# Tuning a helical minibinder against NrdR

The starting design is a 73-residue minibinder that lays three helices across the transcriptional repressor NrdR from Sphingomonadales. The target sequence used may represent a single domain of that protein.

Target sequence: MREVIVVKSGDRREAFDRSKLEQSVALACRKRSVEQERIDQLVSGIQRQVETAGDSEVASARIGEMVMNGLRQIDTVAYIRFASVYRDFSEAKDFEEFASTVQEAAQTETTGA

Starting binder: MTKDEKRYISASTLIKGSRQYVIEQLKKKGLSKKERKELEKTKEALKEALKDLSLEGVKAIMKFFFGVTENDQ

This is the structural model for those sequences.
């Protein structure tokens, strides 16, 4: 409805494009047993959050975090594919936290069996 | 080295590291049958994710976040 502006690196500003976001999420889920409805729900939820936040602008990094949090609940491998491309490793401890997330999913809650 | 190439290398390293971590977990004793089966599935899925990784795929995943670097023909 209202145009939300996504602030990208280098202070670039672009209108929120749901279709591009959906394409990015769908690619992360490629060849996974993830229902398209789950993808649509994640993308629609993110869009709703940014539209109802009351701000006319949102940092793209914030949206990336929302995608990662959602994929973590949907499919561990899809999460890894997206996060591995999106995150900027600056330290070795960032990798260990990432690996710890994989371990937890495998031990306690691999709902996708 | 371009930013896209750096992103590809970082993603490749992360996927490889995640898979190696799973391989090491599979060496542990005391795993249940269910845990082992899940770890083996994850190991194979990460192998496929690494095979599927390409510079084009990295650009496509990050299209929303990287701005107007137009590589979608």
């Amino acid at each position: 409805m209202r145009e939300v502006i996504v602030v990208k690196s280098g202070d670039r500003r672009e209108a929120f494009d749901r279709s591009k976001l959906e394409q990015s999420v769908a690619l992360a889920c490629r060849k996974r047993s993830v229902e398209q409805e789950r993808i649509d729900q994640l993308v629609s939820g993110i869009q709703r959050q940014v539209e109802t936040a009351g701000d006319s602008e949102v940092a793209s990094a914030r949206i990336g975090e929302m995608v990662m949090n959602g994929l973590r609940q949907i499919d561990t491998v899809a999460y890894i594919r997206f996060a591995s491309v999106y995150r900027d490793f600056s330290e070795a401890k960032d990798f260990e936290e990432f690996a710890s997330t994989v371990q937890e999913a495998a031990q306690t809650e691999t709902t996708g069996a | 080295m371009t930013k896209d190439e750096k992103r590809y290398i970082s993603a490749s390293t992360l996927i490889k590291g995640s898979r190696q971590y799973v391989i090491e977990q599979l060496k542990k004793k005391g795993l249940s049958k269910k845990e082992r089966k899940e770890l083996e599935k994850t190991k194979e899925a990460l192998k496929e994710a690494l095979k599927d990784l390409s510079l084009e795929g990295v650009k496509a995943i990050m299209k929303f976040f990287f701005g107007v670097t137009e590589n979608d023909q």

Binder helix 1 follows the target's C-terminal region, with Leu14 resting against target Phe89, Phe95 and Phe98. Helix 2 crosses target Val77, Ile80 and Arg81. Helix 3 reaches toward the N-terminal region, placing Phe64 near target Phe16 and Leu21, and Phe65 near target Phe82 and Tyr86.

All structures here are models, and every effect on binding is a computed estimate that no experiment has checked. Each variant is compared with the parent sequence, meaning the best design up to that point, and mutations always refer to the binder.

## 1. p.Lys41Asp

The p.Lys41Asp mutation is computed to be neutral. Neither lysine nor aspartate holds a steady target contact from this helix 2 position, which may be why reversing the charge matters so little. Binder Leu39 loses its contact with target Ala106 at no evident cost. The parent sequence stays as it is.

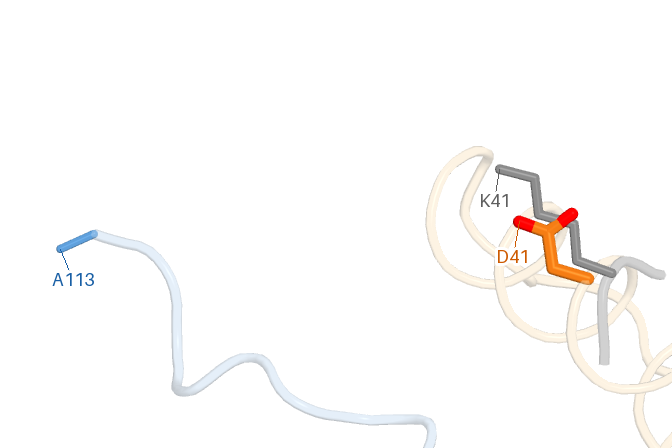
The p.Lys41Asp site, with the old side chain in gray, the new one in orange and target Ala113 in blue. Dashes in these pictures mark polar contacts in a single prediction; the text follows the consensus of the predictions, so the two can differ.

## 2. p.Ser18Tyr/p.Phe64Trp

By the score, p.Ser18Tyr/p.Phe64Trp is level with the parent sequence, and it is not kept. In helix 1, Ser18 only grazes the target, whereas tyrosine lies against target Phe95, Ala99 and Val102 and hydrogen-bonds to the Ala99 backbone. In helix 3, Trp64 retains the phenylalanine's contacts and adds target Asp17.

The binder also shifts. Its Ile15 and Glu48 gain contacts, while its Tyr21 lets go of target Ala99 and Gln103, so gains and losses may cancel.

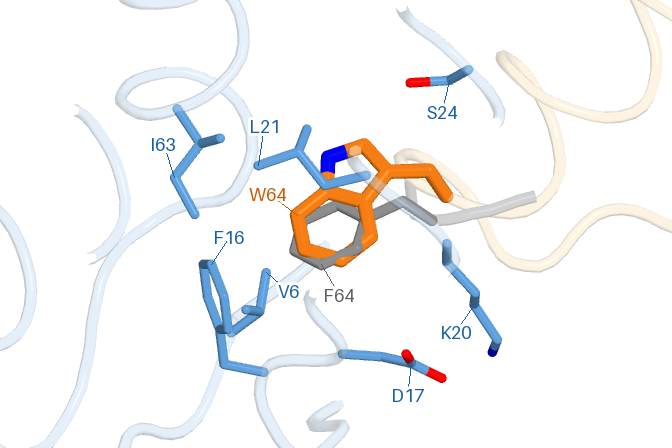
The p.Phe64Trp mutation among target Val6, Phe16, Asp17, Lys20, Leu21 and Ile63.

## 3. p.Lys63Gly

The calculation is indifferent to p.Lys63Gly, so the lysine stays. From helix 3 it leans on target Lys20, while glycine hardly reaches that residue or target Lys8. Contact between two positively charged side chains is plausibly worth little to begin with.

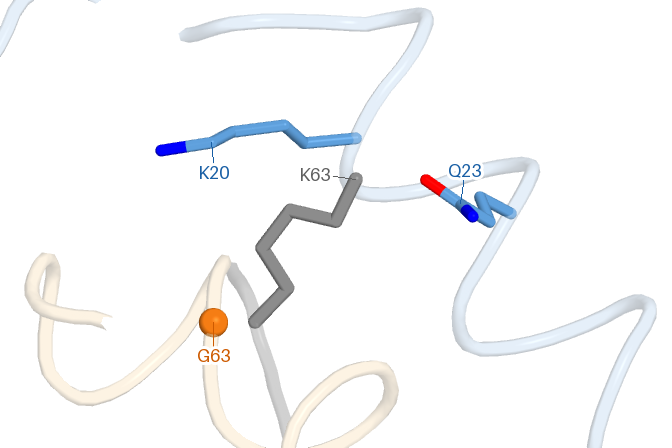
The p.Lys63Gly site beside target Lys20 and Gln23.

## 4. p.Val68Ala

Shortening a loop residue with p.Val68Ala makes no appreciable computed difference and is not carried forward. Valine touches target Arg12, and alanine has no steady partner, suggesting that this contact beyond helix 3 is dispensable.

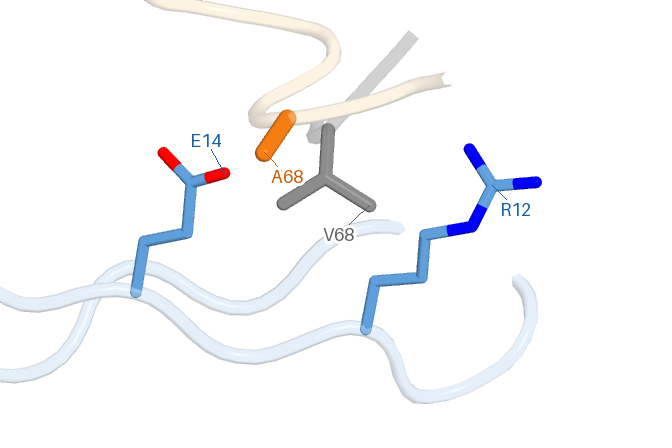
The p.Val68Ala site with target Arg12 and Glu14.

## 5. p.Asp52Val

The p.Asp52Val mutation is computed to be strongly favorable and enters the parent sequence. Aspartate in helix 2 forms a salt bridge with target Arg81. Valine instead sits against target Lys31 and Arg81, with a backbone hydrogen bond to the latter.

The binder settles into a new position, where its Arg7 gains a salt bridge with target Asp88 and its Leu14 reaches target Asp94, although hydrogen bonds to target Tyr86 and Gln103 are lost. One reading is that giving up the original salt bridge allows a better fit overall.

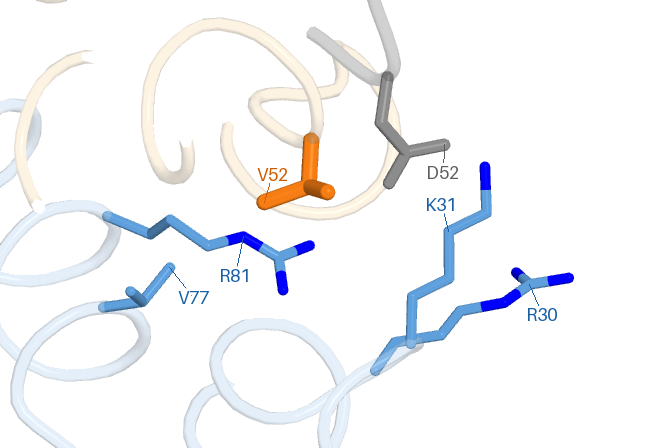
The p.Asp52Val mutation near target Arg30, Lys31, Val77 and Arg81.

## 6. p.Thr42Phe

With p.Thr42Phe, the design is inferior by the score, and threonine is retained. Threonine in helix 2 contacts target Val102 and Gln103, and the ring extends this to Ile80 and Ala99. However, binder Glu38 loses its hydrogen bond to target Gln103, and binder Lys41 loses its hold on target Ala106. The added bulk seems to gain local packing at the expense of its neighbors.

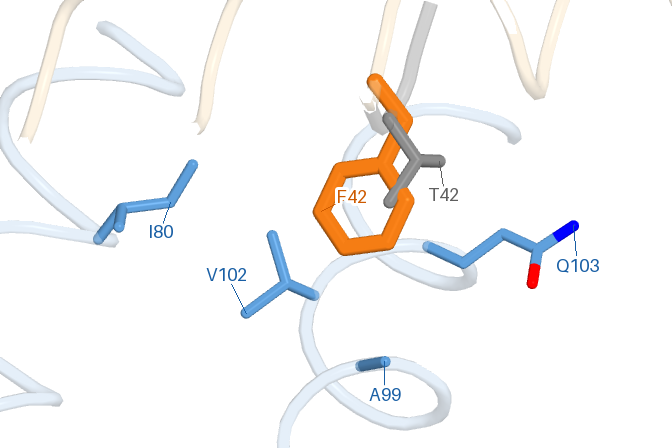
The p.Thr42Phe site facing target Ile80, Ala99, Val102 and Gln103.

## 7. p.Ala49Ile

The p.Ala49Ile variant is heavily disfavored by the calculation and is dropped. Alanine in helix 2 rests on target Ile80, and isoleucine also reaches Val77 and Arg81. Meanwhile, binder Ile15 and Leu46 both lose contact with target Ile80. A branched side chain probably props open a junction where a methyl group fits closely.

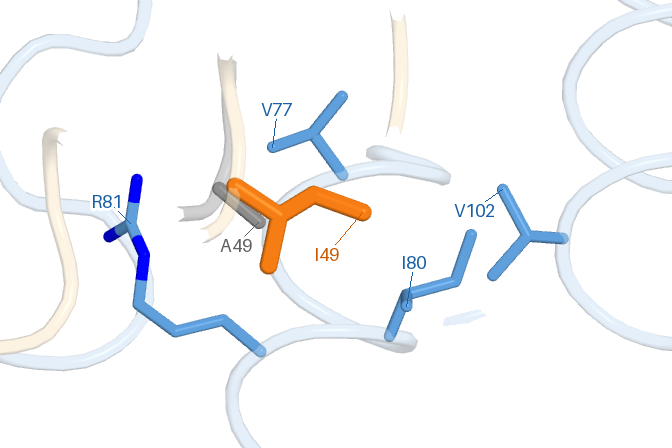
The p.Ala49Ile mutation with target Val77, Ile80, Arg81 and Val102.

## 8. p.Gly57Leu

The calculation favors p.Gly57Leu, which joins Val52 in the parent sequence. Glycine in helix 3 only brushes target Leu27, while leucine nestles against Leu27, Ala28 and Arg81. Binder Glu48 and Ala49 also gain backbone hydrogen bonds to target Arg81. Here the larger side chain appears to fill available space, covering nonpolar surface while helping helix 2 stay seated.

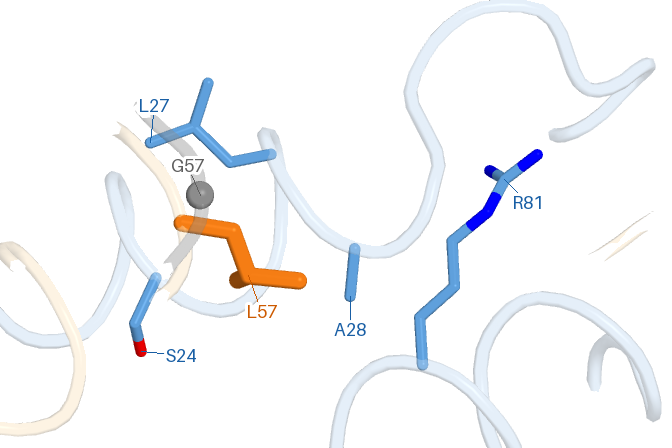
The p.Gly57Leu site next to target Ser24, Leu27, Ala28 and Arg81.

## 9. p.Val58Tyr

One position along helix 3, p.Val58Tyr is computed to be very unfavorable, so valine stays. Both residues contact target Val85, and the ring finds no new partner. Binder Arg7 loses both its packing against that same valine and its hydrogen bond to the valine's backbone. Tyrosine may be crowding a spot that helices 1 and 3 share.

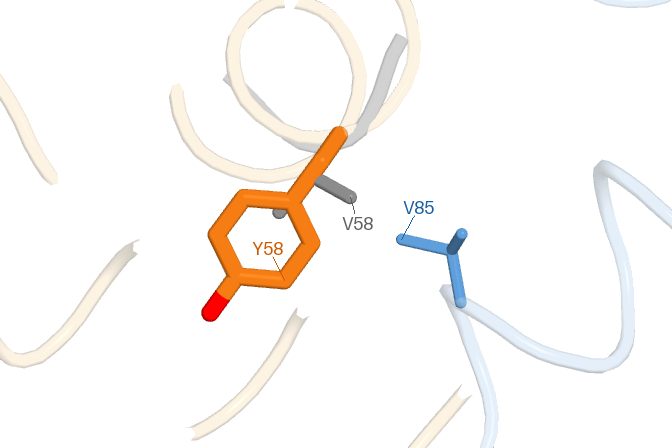
The p.Val58Tyr mutation beside target Val85.

## 10. p.Ala49Leu/p.Phe65Arg

The pair p.Ala49Leu/p.Phe65Arg is far inferior by the score and is discarded. Binder Phe65 occupies a largely nonpolar site formed by target Leu21, Ser60, Ile63, Gly64, Phe82 and Tyr86. Arginine keeps only Tyr86 among these, while forming a salt bridge with target Asp88. Binder Leu49 reaches target Phe98 but lacks alanine's backbone hydrogen bond to Arg81.

Vacating the nonpolar site and crowding position 49 are both plausible costs, and this variant cannot separate them.

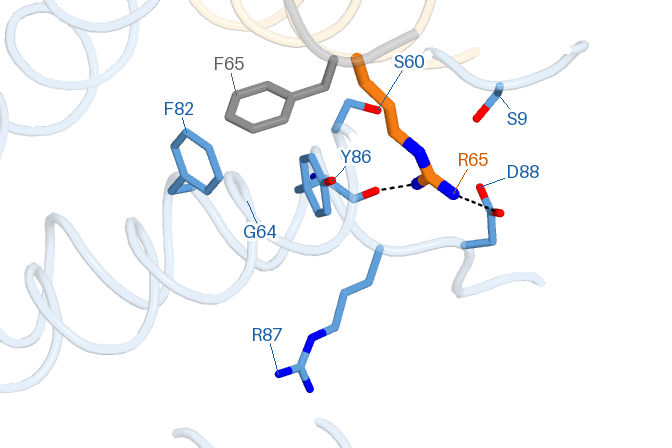
The p.Phe65Arg mutation with target Ser60, Gly64, Phe82, Tyr86 and Asp88.

## 11. p.Phe64Met

The p.Phe64Met variant roughly ties with the parent sequence, which is unchanged. Methionine preserves the contacts with target Phe16, Lys20, Leu21 and Ile63 and the backbone hydrogen bond to Lys8, although binder Phe65 slips off target Leu21. A flexible hydrophobic chain apparently serves about as well as a ring here.

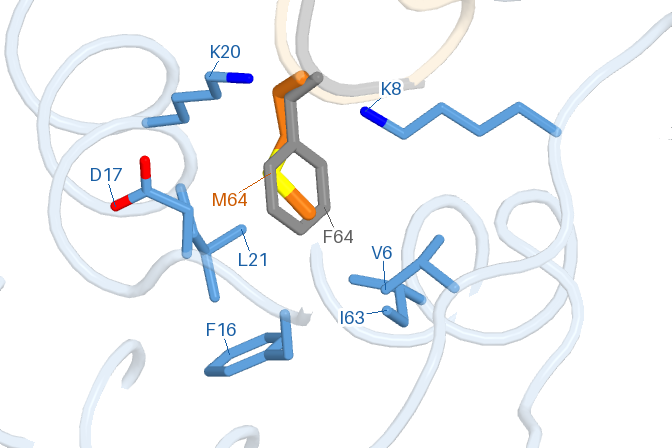
The p.Phe64Met site among target Lys8, Phe16, Lys20, Leu21 and Ile63.

## 12. p.Gly17Ala/p.Phe64Trp

Together, p.Gly17Ala/p.Phe64Trp are computed to be unfavorable, and neither is kept. Alanine in helix 1 meets target Phe95, which glycine scarcely reaches. Tryptophan trades target Phe16 for Asp17. Elsewhere, binder Tyr21 loses a hydrogen bond to target Glu96, and binder Glu48 and Ala49 lose theirs to target Arg81.

Those losses may explain the decline. Trp64 also appears in a neutral pair in variant 2, on an earlier parent sequence, and neither mutation can be singled out.

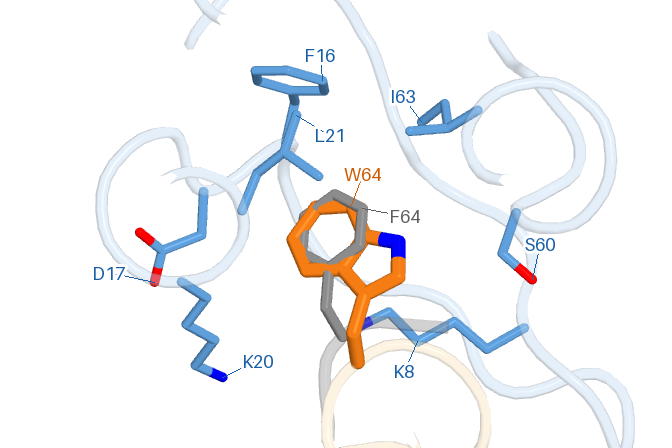
The p.Phe64Trp mutation near target Lys8, Phe16, Asp17, Lys20, Leu21 and Ile63.

## 13. p.Gly17Val/p.Phe65Val

The calculation strongly disfavors p.Gly17Val/p.Phe65Val, leaving the parent sequence in place. Val17 gains contact with target Phe95. Val65 still touches target Phe82 and Tyr86 but no longer packs against Leu21, Ser60, Ile63 or Gly64. An underfilled site is a likely contributor, in line with variant 10, though both variants carry a second mutation.

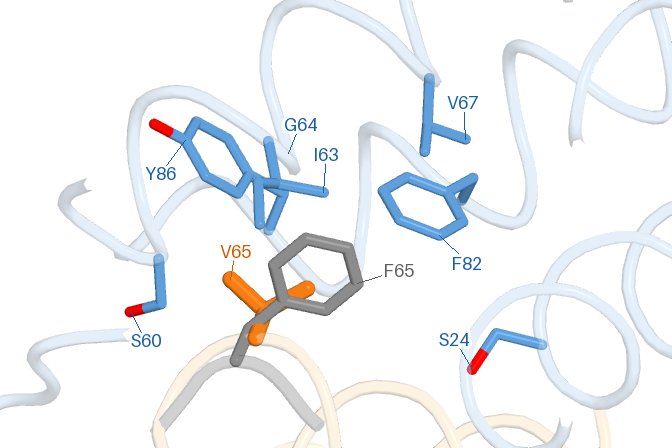
The p.Phe65Val site with target Ser60, Ile63, Gly64, Phe82 and Tyr86.

## 14. p.Val52Gly/p.Gly67Ala

The p.Val52Gly/p.Gly67Ala variant is superior by the score and becomes the parent sequence. Glycine gives up valine's packing against target Arg30, Lys31 and Arg81, retaining only a glancing contact with Arg81. In the loop after helix 3, Ala67 gains a contact with target Arg12.

The contacts do not readily explain the gain, and neither mutation is tested alone. The result does suggest that variant 5 owes more to removing aspartate than to valine's own packing.

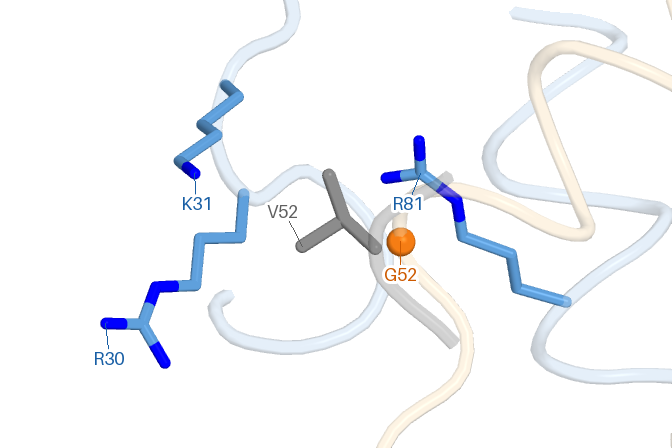
The p.Val52Gly mutation beside target Arg30, Lys31 and Arg81.

## 15. p.Ser18Thr

No clear computed change follows from p.Ser18Thr, and serine remains. Serine hydrogen-bonds to the backbone of target Phe95 and touches Ala99. Threonine lacks that bond but contacts target Phe98 as well as Ala99, which looks like an even exchange of polar for nonpolar contact.

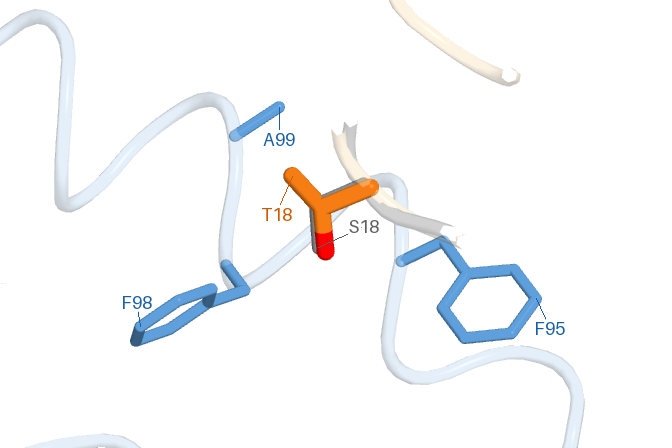
The p.Ser18Thr site facing target Phe95, Phe98 and Ala99.

## 16. p.Ile15Tyr/p.Gly17Met

Enlarging two helix 1 residues with p.Ile15Tyr/p.Gly17Met is computed to be highly unfavorable, and the pair is set aside. Tyrosine keeps isoleucine's contacts with target Ile80 and Ser84, adding Phe98 and a hydrogen bond to Ser84. Methionine reaches target Phe95.

Yet binder Ala11 comes off target Ser84 and Val85, and binder Thr13 comes off Phe95. Either larger residue, or both, may keep the helix from lying flat.

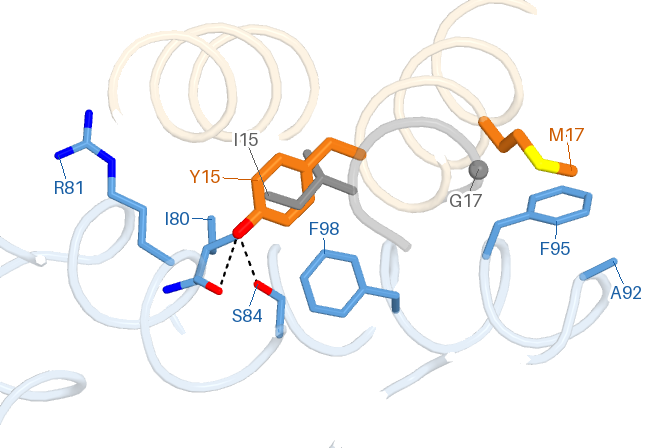
The p.Ile15Tyr/p.Gly17Met mutations with target Ile80, Ser84, Phe95 and Phe98.

## 17. p.Gly17Gln/p.Ala67Val

The combination p.Gly17Gln/p.Ala67Val is computed to be neutral and is not adopted. Valine contacts target Arg12, as alanine does. Glutamine reaches target Phe95, which gains binder Tyr21 as a partner and loses Thr13. Since a sizable residue at position 17 is tolerated here, bulk at that position is not a sufficient explanation for variants 12, 13 and 16.

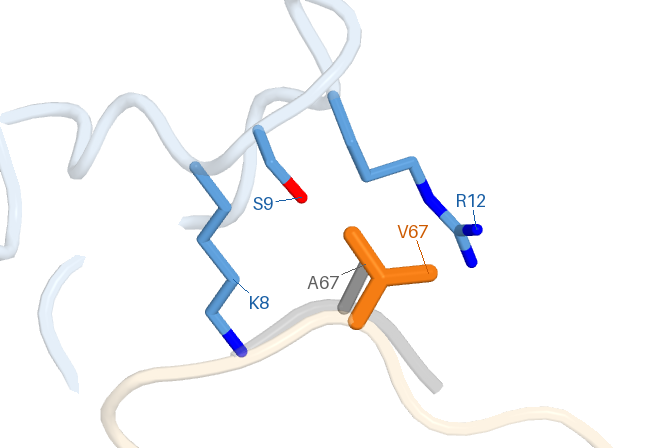
The p.Ala67Val site near target Lys8, Ser9 and Arg12.

## 18. p.Leu14Met

By the score, p.Leu14Met is about equal to the parent sequence, so leucine is kept. Methionine maintains the helix 1 contacts with target Phe89, Asp94, Phe95 and Phe98 while losing Ser84. This aromatic cluster seems to accept either hydrophobic side chain, the two being similar in size.

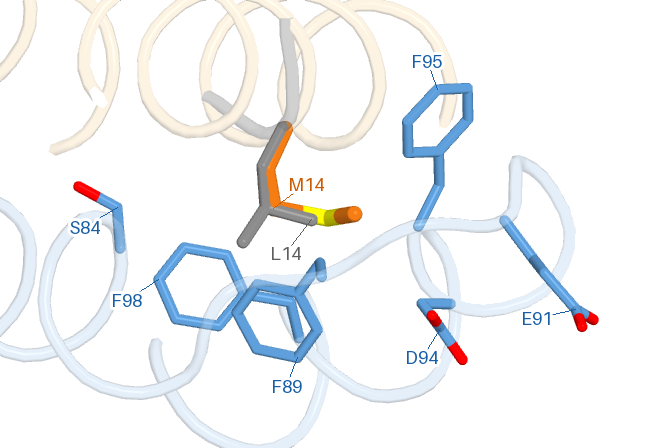
The p.Leu14Met mutation among target Ser84, Phe89, Asp94, Phe95 and Phe98.

## 19. p.Leu57Asp

The p.Leu57Asp mutation is sharply disfavored by the calculation and is not retained. Aspartate forms a salt bridge with target Arg30 but abandons leucine's packing against Leu27, Ala28 and Arg81. The backbone hydrogen bonds from binder Glu48 and Ala49 to target Arg81, which arrive with leucine in variant 8, also disappear. The charge pair is apparently a poor substitute for covering this nonpolar patch.

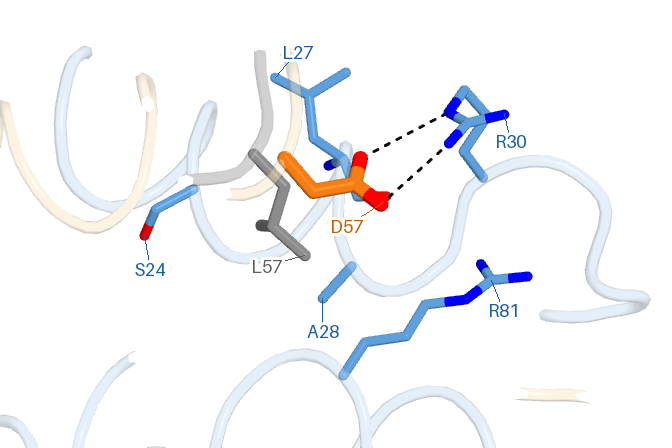
The p.Leu57Asp site with target Leu27, Ala28, Arg30 and Arg81.

## The resulting design and what NrdR asks of a binder

The best design overall is variant 14, which differs from the start by p.Asp52Gly/p.Gly57Leu/p.Gly67Ala. It is far superior to the starting design by the score, and its interface is predicted with confidence.

Final binder: MTKDEKRYISASTLIKGSRQYVIEQLKKKGLSKKERKELEKTKEALKEALKGLSLELVKAIMKFFFAVTENDQ

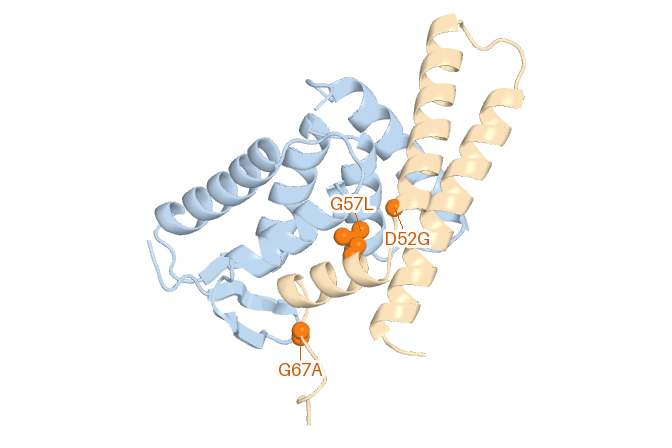
The final complex, with the target in pale blue, the binder in pale orange and side chains that differ from the start as orange spheres.

The predictions favor hydrophobic side chains at several separate patches. Binder position 57 has the most direct support, with leucine against target Leu27, Ala28 and Arg81 preferred over glycine and aspartate. Phe65 appears worth preserving between target Ile63, Phe82 and Tyr86, although its replacements come only in paired mutations. Position 64 accepts phenylalanine or methionine near target Phe16 and Leu21, and position 14 accepts leucine or methionine against target Phe89, Phe95 and Phe98.

Among polar contacts, the best model links binder Arg7 to target Asp88 and the Val85 backbone, and binder Glu48 and Ala49 to target Arg81 through backbone hydrogen bonds. At position 52, designs with valine or glycine are favored over the one they descend from, which has aspartate. Binder positions 18, 41, 63 and 68 look tolerant of the substitutions tried.

Where the helices already lie close to the target, the predictions favor the compact Thr42, Ala49 and Val58. They argue against adding bulk that displaces neighboring contacts, and against trading hydrophobic packing for a salt bridge.